The target is a cupin domain-containing protein from Aurantimonadaceae, possibly a single domain of it: MKASLSDVLARLLKPSPDSEPADGAEAFAHGSMSLRGCLPKAGHPQTLDQDAIYLVATGHCELMQADDTTALKAGDAVFVRAGAEHRFETTSEDFSAWLVLWGPAGGEAPALPPSVFAAIDA

The starting design is a helical minibinder of 86 residues: HEEEEEEEEEEERREVREEVVESMKKYIEKVKDTKDEDMQMQISFMRHFIREIEQVDDEEDAELLLAIALIVFPLFVKYEKKLKSQ

Co-folded model of the target and the binder:
């Protein structure tokens, strides 16, 4: 069976009204990596526990991170670091996205620049 | 016949997965010294994907992991081309 965003999003519309997961409905997971479908709501600051990428599937939105605003439409992607507060705004009624999460809880250490890896290889 | 065909199909799928992994490893080497935050996140994603796909023992899970990579990897290459053209 293939992963279908419409099938995954249909699970978000099913009963679990008391707890809407911030990271959407899981389509697949292996180890630390997961693919989820989400219907992000505008106006609510949120954080994710892992490093993530949103892949806009339908519609459009604006994503606010810190002091940056990014306009997104279907086919666009945006990265969000673990623990980084972000907020969707100006979401279209048909806005939906894939969300890919990976890495350790609390995120990957940002202090591992590429030059450190090159020195280790030597 | 049937057992032989299944082994050939499994080997072909394994070869496709290995080709994707090798492409990601080459891309990582190409861009590993970047200071761009989005590129650094792409590298992080690809390293985690490679770890997961090399450890997976279920062919269905391997196919799903590969599907994630096929959605995401073309966007990484497209993004890198935009940076170079600036």
């Amino acid at each position: 069976m293939k992963a279908s965003l419409s099938d995954v999003l249909a699970r978000l519309l099913k009963p679990s009204p008391d707890s809407e997961p911030a990271d959407g409905a899981e389509a697949f997971a292996h180890g630390s990596m997961s693919l989820r479908g989400c219907l992000p709501k505008a106006g609510h600051p949120q954080t994710l526990d892992q490093d993530a990428i949103y892949l806009v599937a339908t519609g459009h939105c604006e994503l606010m991170q810190a002091d940056d605003t990014t306009a997104l439409k279907a086919g666009d992607a945006v990265f969000v670091r673990a623990g980084a507060e972000h907020r969707f705004e100006t979401t279209s009624e048909d806005f939906s996205a894939w969300l890919v999460l990976w890495g350790p809880a609390g995120g990957e250490a940002p202090a591992l620049p590429p030059s450190v890896f090159a020195a280790i290889d030597a | 016949h049937e057992e032989e065909e299944e082994e050939e199909e499994e080997e072909e799928r394994r070869e496709v997965r290995e080709e994707v992994v090798e492409s990601m490893k080459k891309y990582i080497e190409k861009v590993k010294d970047t200071k761009d935050e989005d590129m650094q996140m792409q590298i992080s994603f690809m390293r985690h994907f490679i770890r997961e796909i090399e450890q997976v023992d279920d062919e269905e899970d391997a196919e799903l992991l590969l599907a994630i990579a096929l959605i995401v990897f073309p966007l990484f290459v497209k993004y890198e081309k935009k940076l170079k053209s600036q």

The site is a largely hydrophobic face of the target's strands, including Phe28, Met33, Leu35, Phe79, Val100 and Trp102, with polar partners such as His30, Ser32, Arg81 and Glu108. From binder helix 2, Met41, Phe45 and Phe49 rest on this face, while Ser44, His48 and Glu52 form hydrogen bonds. Binder helix 3 adds nonpolar contacts through Leu64, Leu65, Ile68 and Phe76.

All structures and binding outcomes here are computed predictions, not measurements. Every mutation is made in the binder, and each mutant is compared with its parent, the best design so far.

## Mutant 1: position 75

Isoleucine in place of Leu75 is predicted to be harmless but no improvement, so the parent stays. The leucine only grazes target Leu55, Gly75 and Ala77, whereas isoleucine settles against Leu55 and Ala77. A closer local fit does not necessarily make a better design.

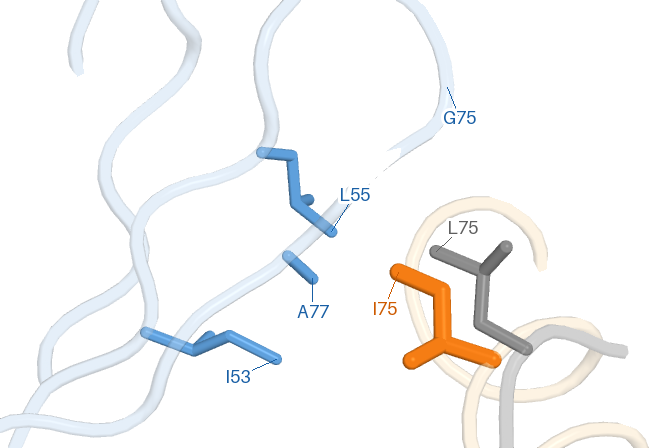
Isoleucine (orange) in place of Leu75 (gray), with target Ile53, Leu55, Gly75 and Ala77 in blue. These views use one predicted model apiece and draw its polar contacts as dashes; the text goes by what most predictions agree on, which may be fewer bonds.

## Mutant 2: positions 44, 60, 75 and 76

Glycine in place of Ser44, glutamine in place of Glu60, alanine in place of Leu75 and tyrosine in place of Phe76 are together predicted to be very harmful. The model cannot place this binder reliably. Glycine lacks the hydroxyl of Ser44, which hydrogen-bonds to target Trp102 and Glu108, and it tends to loosen helices. Either effect could matter, though no mutation is tested separately.

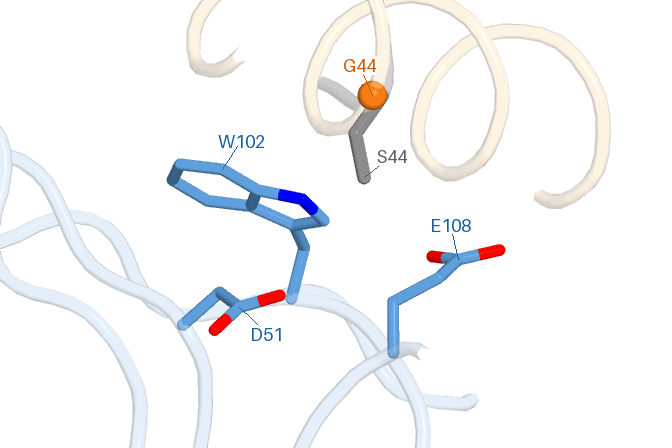
Glycine in place of Ser44, overlaid on the parent's pose, with target Asp51, Trp102 and Glu108.

## Mutant 3: positions 32, 47, 49 and 52

With valine in place of Lys32, tyrosine in place of both Arg47 and Phe49, and glutamine in place of Glu52, the design is far less likely to bind, by the model. No dependable complex emerges. Only two of these positions engage the target in the parent: Phe49 lies on target Met33, and Glu52 hydrogen-bonds to target His30 and the Ser32 backbone. The added hydroxyl and lost charge there are plausible causes.

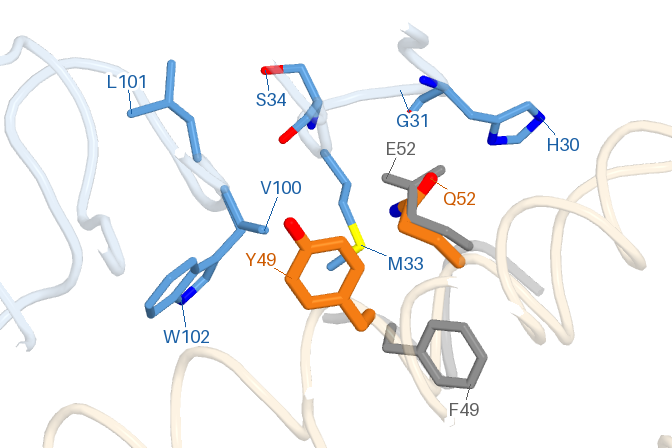
Glutamine in place of Glu52 and tyrosine in place of Phe49, overlaid on the parent's pose near target His30, Gly31 and Met33.

## Mutant 4: position 64

Glycine in place of Leu64 is predicted to be helpful, and this mutant becomes the parent. The leucine rests against target Phe28, which glycine hardly reaches. The contacts do not explain the gain.

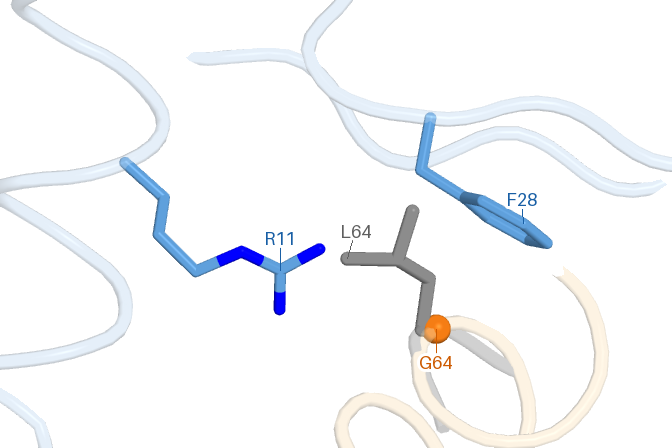
Glycine in place of Leu64 near target Arg11 and Phe28, with the old binder overlaid on the new pose.

## Mutant 5: position 75

Valine in place of Leu75 leaves the design about as likely to bind, by the model, and is not kept. In this parent the leucine leans on target Leu55, while the shorter valine merely brushes Leu55, Gly75 and Ala77. That contact appears to contribute little.

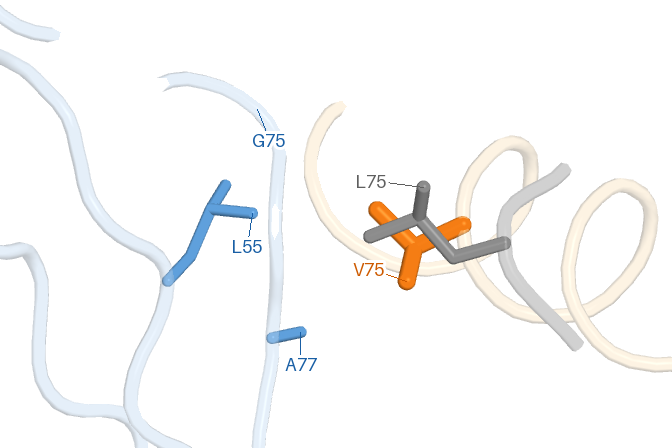
Valine in place of Leu75, with target Leu55, Gly75 and Ala77.

## Mutant 6: position 42

Methionine in place of Gln42 is predicted to be neutral, and the parent is unchanged. Both side chains lie against target Phe79, so one contact replaces another. Binder Ile71 also gains a contact with target Leu55, without evident benefit.

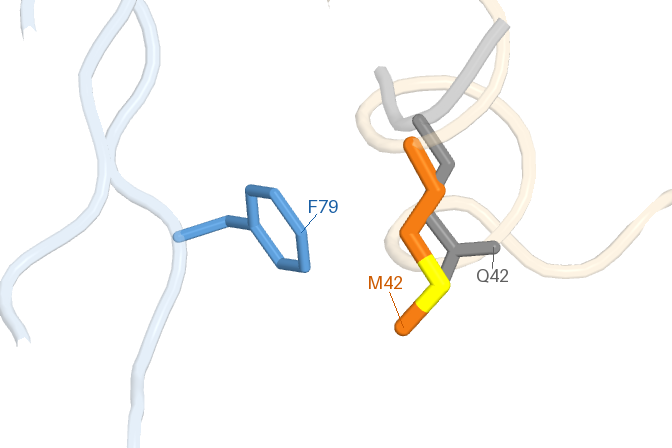
Methionine in place of Gln42, beside target Phe79.

## Mutant 7: positions 41, 48, 60 and 66

Phenylalanine in place of Met41, asparagine in place of His48, tyrosine in place of Glu60 and methionine in place of Leu66 make binding much less likely, by the model. The binder's placement becomes uncertain. Flexible Met41 fits among target Asp51, Phe79, Arg81 and Trp102, where a rigid ring may not. His48 touches target Trp102 and Gly103 and hydrogen-bonds to Glu108, which the smaller asparagine may fail to do.

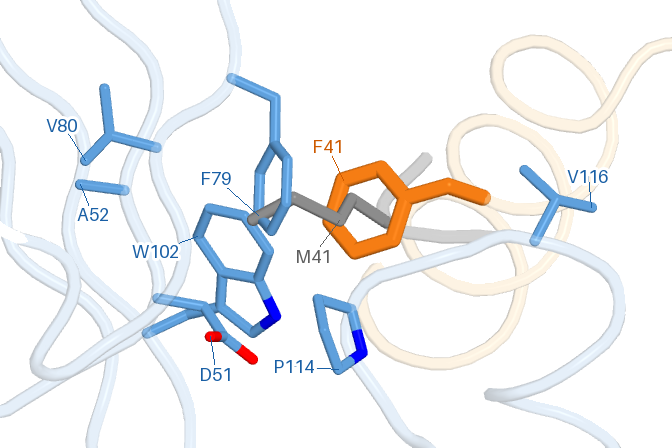
Phenylalanine in place of Met41, with target Asp51, Phe79 and Trp102.

## Mutant 8: positions 4, 56, 71 and 79

Aspartate in place of Glu4, alanine in place of Val56, and leucine in place of both Ile71 and Tyr79 are predicted to be helpful as a set, and all four pass into the new parent.

Where Ile71 only skims target Leu55, Leu71 nestles against target Leu5, Leu35 and Trp98. Binder Leu79 reaches target Phe79, whereas the tyrosine has no steady partner. Binder Ile68 gains target Met33, and binder Leu75 gains target Ile53 and Ala77. In exchange, binder positions 56 and 76 loosen from target His30 and Phe79, respectively. Broader hydrophobic contact along helix 3 probably explains the gain, but no single mutation can take the credit.

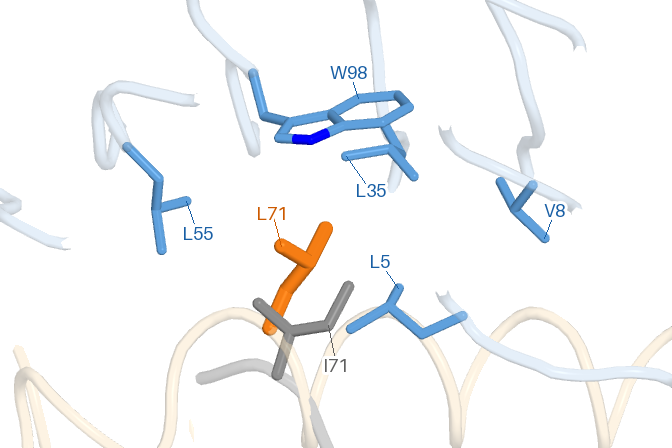
Leucine in place of Ile71, with target Leu5, Leu35, Leu55 and Trp98.

## Mutant 9: positions 37, 61, 71 and 76

Arginine in place of Glu37, methionine in place of Asp61, isoleucine in place of Leu71 and tryptophan in place of Phe76 are predicted to be strongly harmful. The model finds no convincing arrangement. Possible causes include a positive charge near target Arg81, disruption of Asp61's contact with target His30, and removal of the leucine that reaches target Leu5, Leu35 and Trp98.

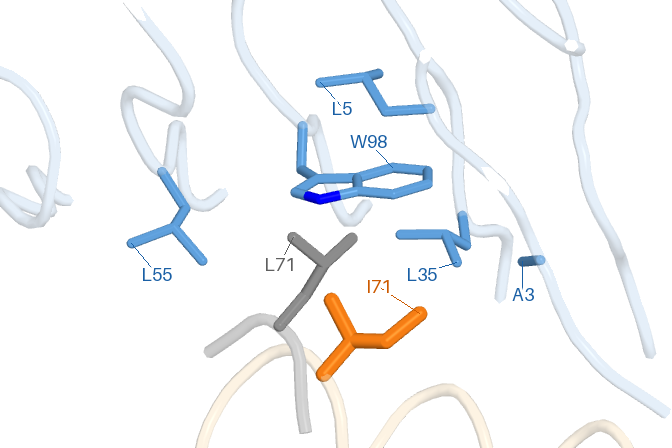
Isoleucine in place of Leu71, with target Leu5, Leu35, Leu55 and Trp98.

## Mutant 10: position 42

Methionine in place of Gln42 now makes the design more likely to bind, by the model, and is carried forward. In this parent the glutamine scarcely meets target Phe79, and methionine restores close contact with a side chain well suited to an aromatic ring. In the parent of mutant 6, glutamine already makes that contact, which may be why the same mutation adds nothing there.

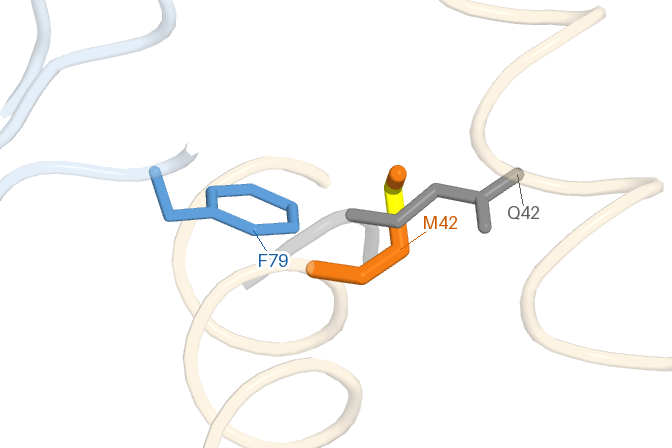
Methionine in place of Gln42, beside target Phe79.

## Mutant 11: position 65

Alanine in place of Leu65 is predicted to be very harmful. The leucine sits among target Phe28, His30 and Met33, while alanine keeps no steady contact. Binder Glu52, Ala67 and Ile68 pick up target Met33, Phe28 and Ser34, respectively, but do not compensate. Since this mutation stands alone, it is good evidence that nonpolar bulk matters here.

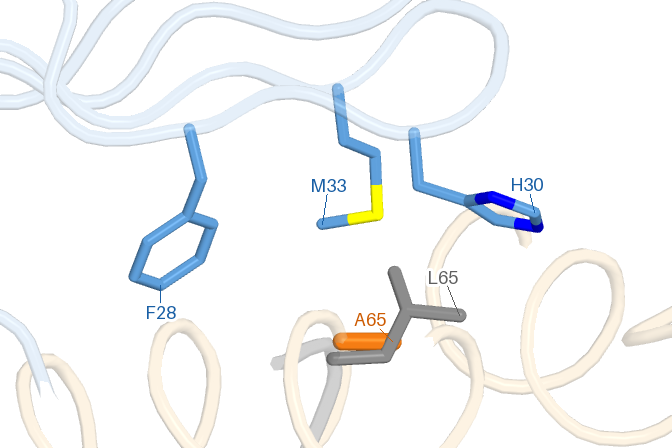
Alanine in place of Leu65, with target Phe28, His30 and Met33.

## Mutant 12: positions 45, 65, 67 and 68

With tyrosine in place of both Phe45 and Ile68, phenylalanine in place of Leu65 and serine in place of Ala67, binding is far less likely, by the model. No reliable docking results. In the parent, Phe45, Leu65 and Ile68 all converge on target Met33, and between them cover target Phe28, Val100 and Trp102. Enlarging all three may overcrowd this core and bury unpaired hydroxyls.

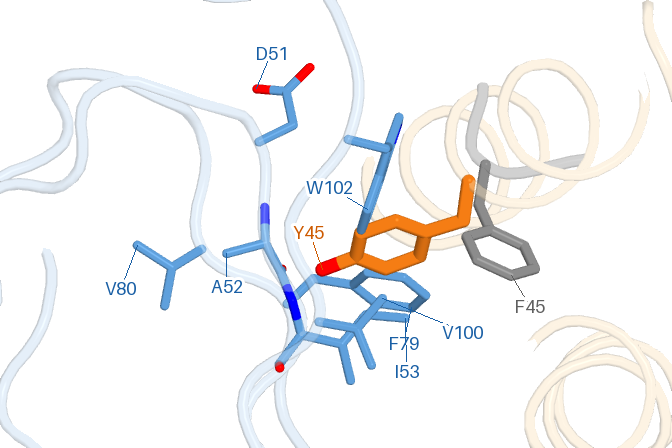
Tyrosine in place of Phe45, overlaid on the parent's pose near target Phe79, Val100 and Trp102.

## Mutant 13: positions 37, 42, 52 and 75

Aspartate in place of Glu37, glutamate in place of Met42, serine in place of Glu52 and valine in place of Leu75 are predicted to be severely harmful. The complex is too uncertain to read. Glutamate would put a charge against target Phe79, and serine is probably too short to reproduce Glu52's hydrogen bonds to target His30 and Ser32.

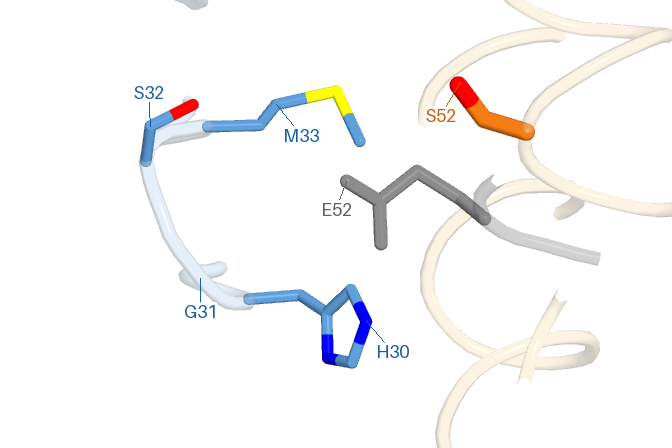
Serine in place of Glu52, with target His30, Gly31, Ser32 and Met33.

## Mutant 14: positions 10, 22, 27 and 40

Arginine in place of Glu10, lysine in place of both Glu22 and Gln40, and phenylalanine in place of Tyr27 are predicted to be harmless, with no gain, so the parent stays. The three helix 1 positions have no lasting target contact, and either residue at 40 only grazes target Arg81, which probably explains the tolerance. Binder Leu71 loses contact with target Leu55 at no apparent cost.

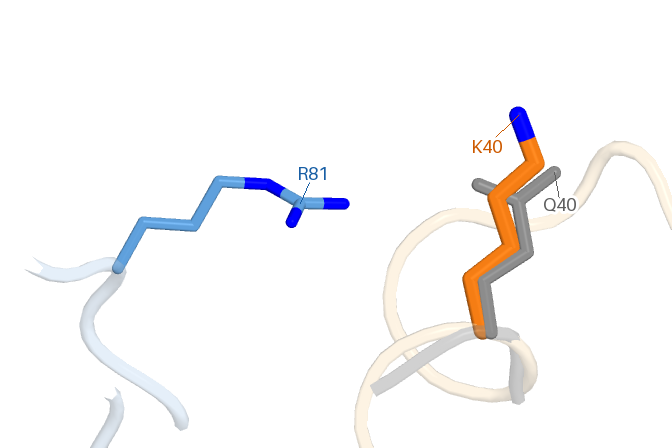
Lysine in place of Gln40, beside target Arg81.

## Mutant 15: positions 23, 27, 44 and 49

Phenylalanine in place of both Ser23 and Tyr27, asparagine in place of Ser44 and valine in place of Phe49 leave the design less likely to bind, by the model. Valine still meets target Met33, but asparagine loses the hydrogen bonds to target Trp102 and Glu108. Binder Glu52 also gives up target Gly31 and a bond to Ser32, and binder Leu75 loses target Ile53. Weakened polar anchoring is a likely contributor, as positions 23 and 27 stay off the interface.

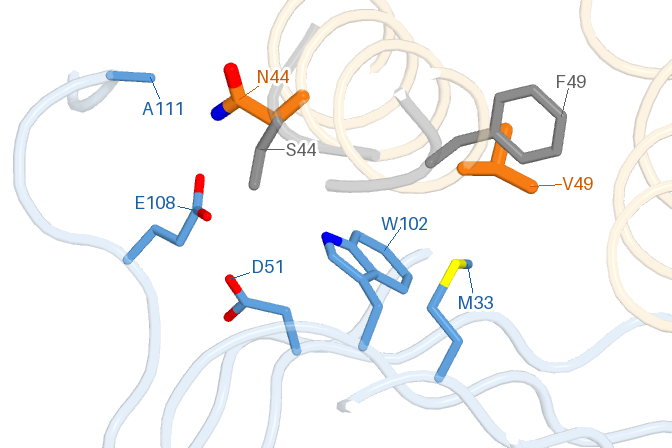
Asparagine in place of Ser44 and valine in place of Phe49, with target Met33, Trp102 and Glu108.

## Mutant 16: positions 38, 67, 75 and 76

Glutamine in place of Asp38, glutamate in place of Ala67, valine in place of Leu75 and leucine in place of Phe76 are together predicted to be helpful, giving a new parent. Gln38 keeps the contact with target Phe79 without a charge, and Glu67 lightly touches the oppositely charged target Lys2. Val75 retains target Ile53, Ala77 and Phe79, while position 76 has no steady partner before or after. Binder Leu71 and Val72 lose target Leu55 and Ile53, respectively. The charge changes may help, but the contacts give no clear explanation.

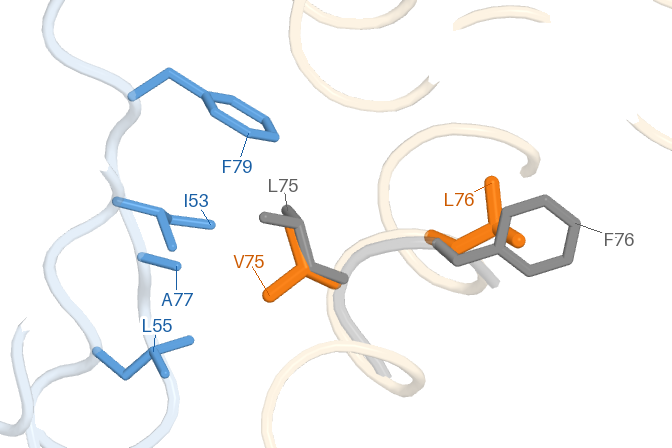
Valine in place of Leu75 and leucine in place of Phe76, with target Ile53, Leu55, Ala77 and Phe79.

## Mutant 17: position 60

With methionine in place of Glu60, binding is about equally likely, by the model, and the parent is retained. Either side chain only brushes target Phe28, apparently too lightly for a nonpolar group to pay off.

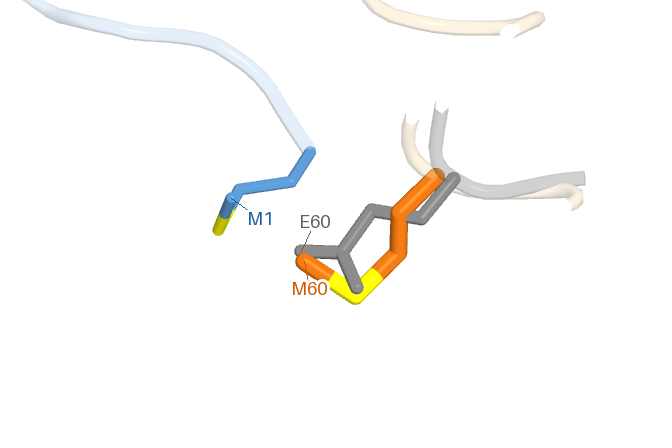
Methionine in place of Glu60, with target Met1.

## Mutant 18: positions 38, 40, 45 and 52

Valine in place of Gln38, glutamate in place of Gln40, lysine in place of Phe45 and tyrosine in place of Glu52 are predicted to be highly harmful. The model settles on no clear binding mode. Lysine would bring a charge among target Met33, Val100 and Trp102, and tyrosine is unlikely to copy Glu52's bonds to target His30 and Ser32.

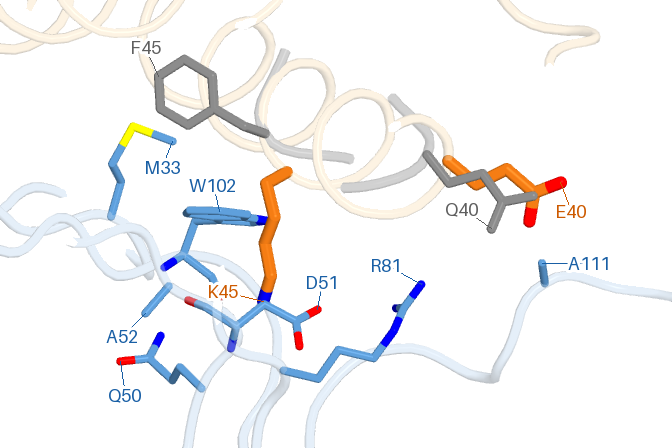
Lysine in place of Phe45 and glutamate in place of Gln40, overlaid on the parent's pose near target Met33, Arg81 and Trp102.

## Mutant 19: position 45

Aspartate in place of Phe45 makes the design far less likely to bind, by the model. This mutation alone leaves the binder without a trustworthy placement. The phenyl ring covers target Met33, Val100 and Trp102, and a short carboxylate presumably both leaves a gap and is costly to bury.

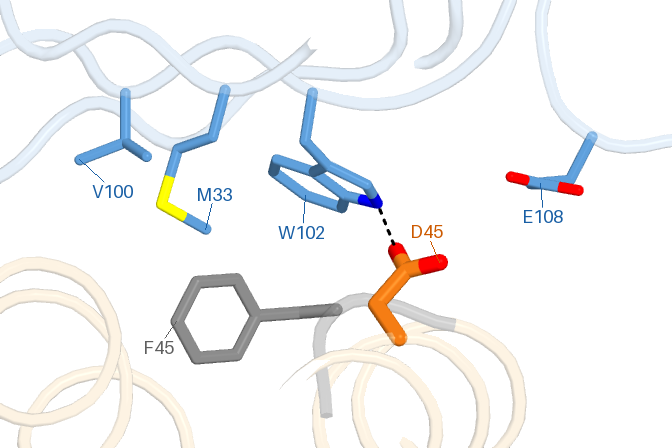
Aspartate in place of Phe45, with target Met33, Val100, Trp102 and Glu108.

## The final design

The best design is mutant 16, which also inherits the mutations of mutants 4, 8 and 10. By the model, it is far more likely to bind than the starting design, and its interface is predicted with confidence.

Its sequence is: HEEDEEEEEEEERREVREEVVESMKKYIEKVKDTKDEQMQMMISFMRHFIREIEQADDEEDAEGLLEIALLVFPVLVKLEKKLKSQ

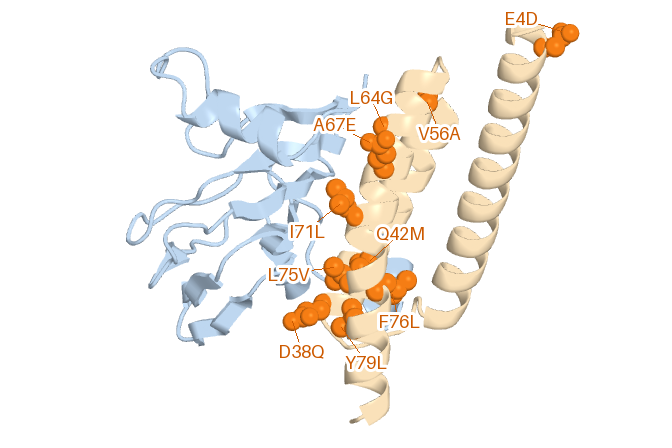
The final complex, with the target pale blue, the binder pale orange and side chains that differ from the start as orange spheres.

## What this target wants

The predictions favor a hydrophobic core around target Met33, built from binder Phe45, Phe49, Leu65 and Ile68. Single mutations give the clearest support for the aromatic ring at 45 and the aliphatic bulk at 65. Nonpolar coverage extends through binder Met42 on target Phe79, whose benefit depends on the parent, and binder Leu71 on target Leu35 and Trp98, which is tested only in combination. Binder position 75 accepts leucine, isoleucine or valine.

Around this core, the predictions favor keeping small, polar Ser44 and the His48 ring against target Trp102 and Glu108, and the long carboxylate of Glu52 against target His30 and Ser32, although the evidence comes from combined mutations. The final model also has a salt bridge from binder Glu37 to target Arg81 and a hydrogen bond from binder Lys78 to the backbone of target Gly75.

Binder positions 10, 22, 27, 40 and 60 appear tolerant, and position 64 does better with glycine than leucine. The predictions argue against a charge at 45 or a small residue at 65 and, less directly, against enlarging several core residues at once or replacing the hydrogen-bonding side chains at 44, 48 and 52.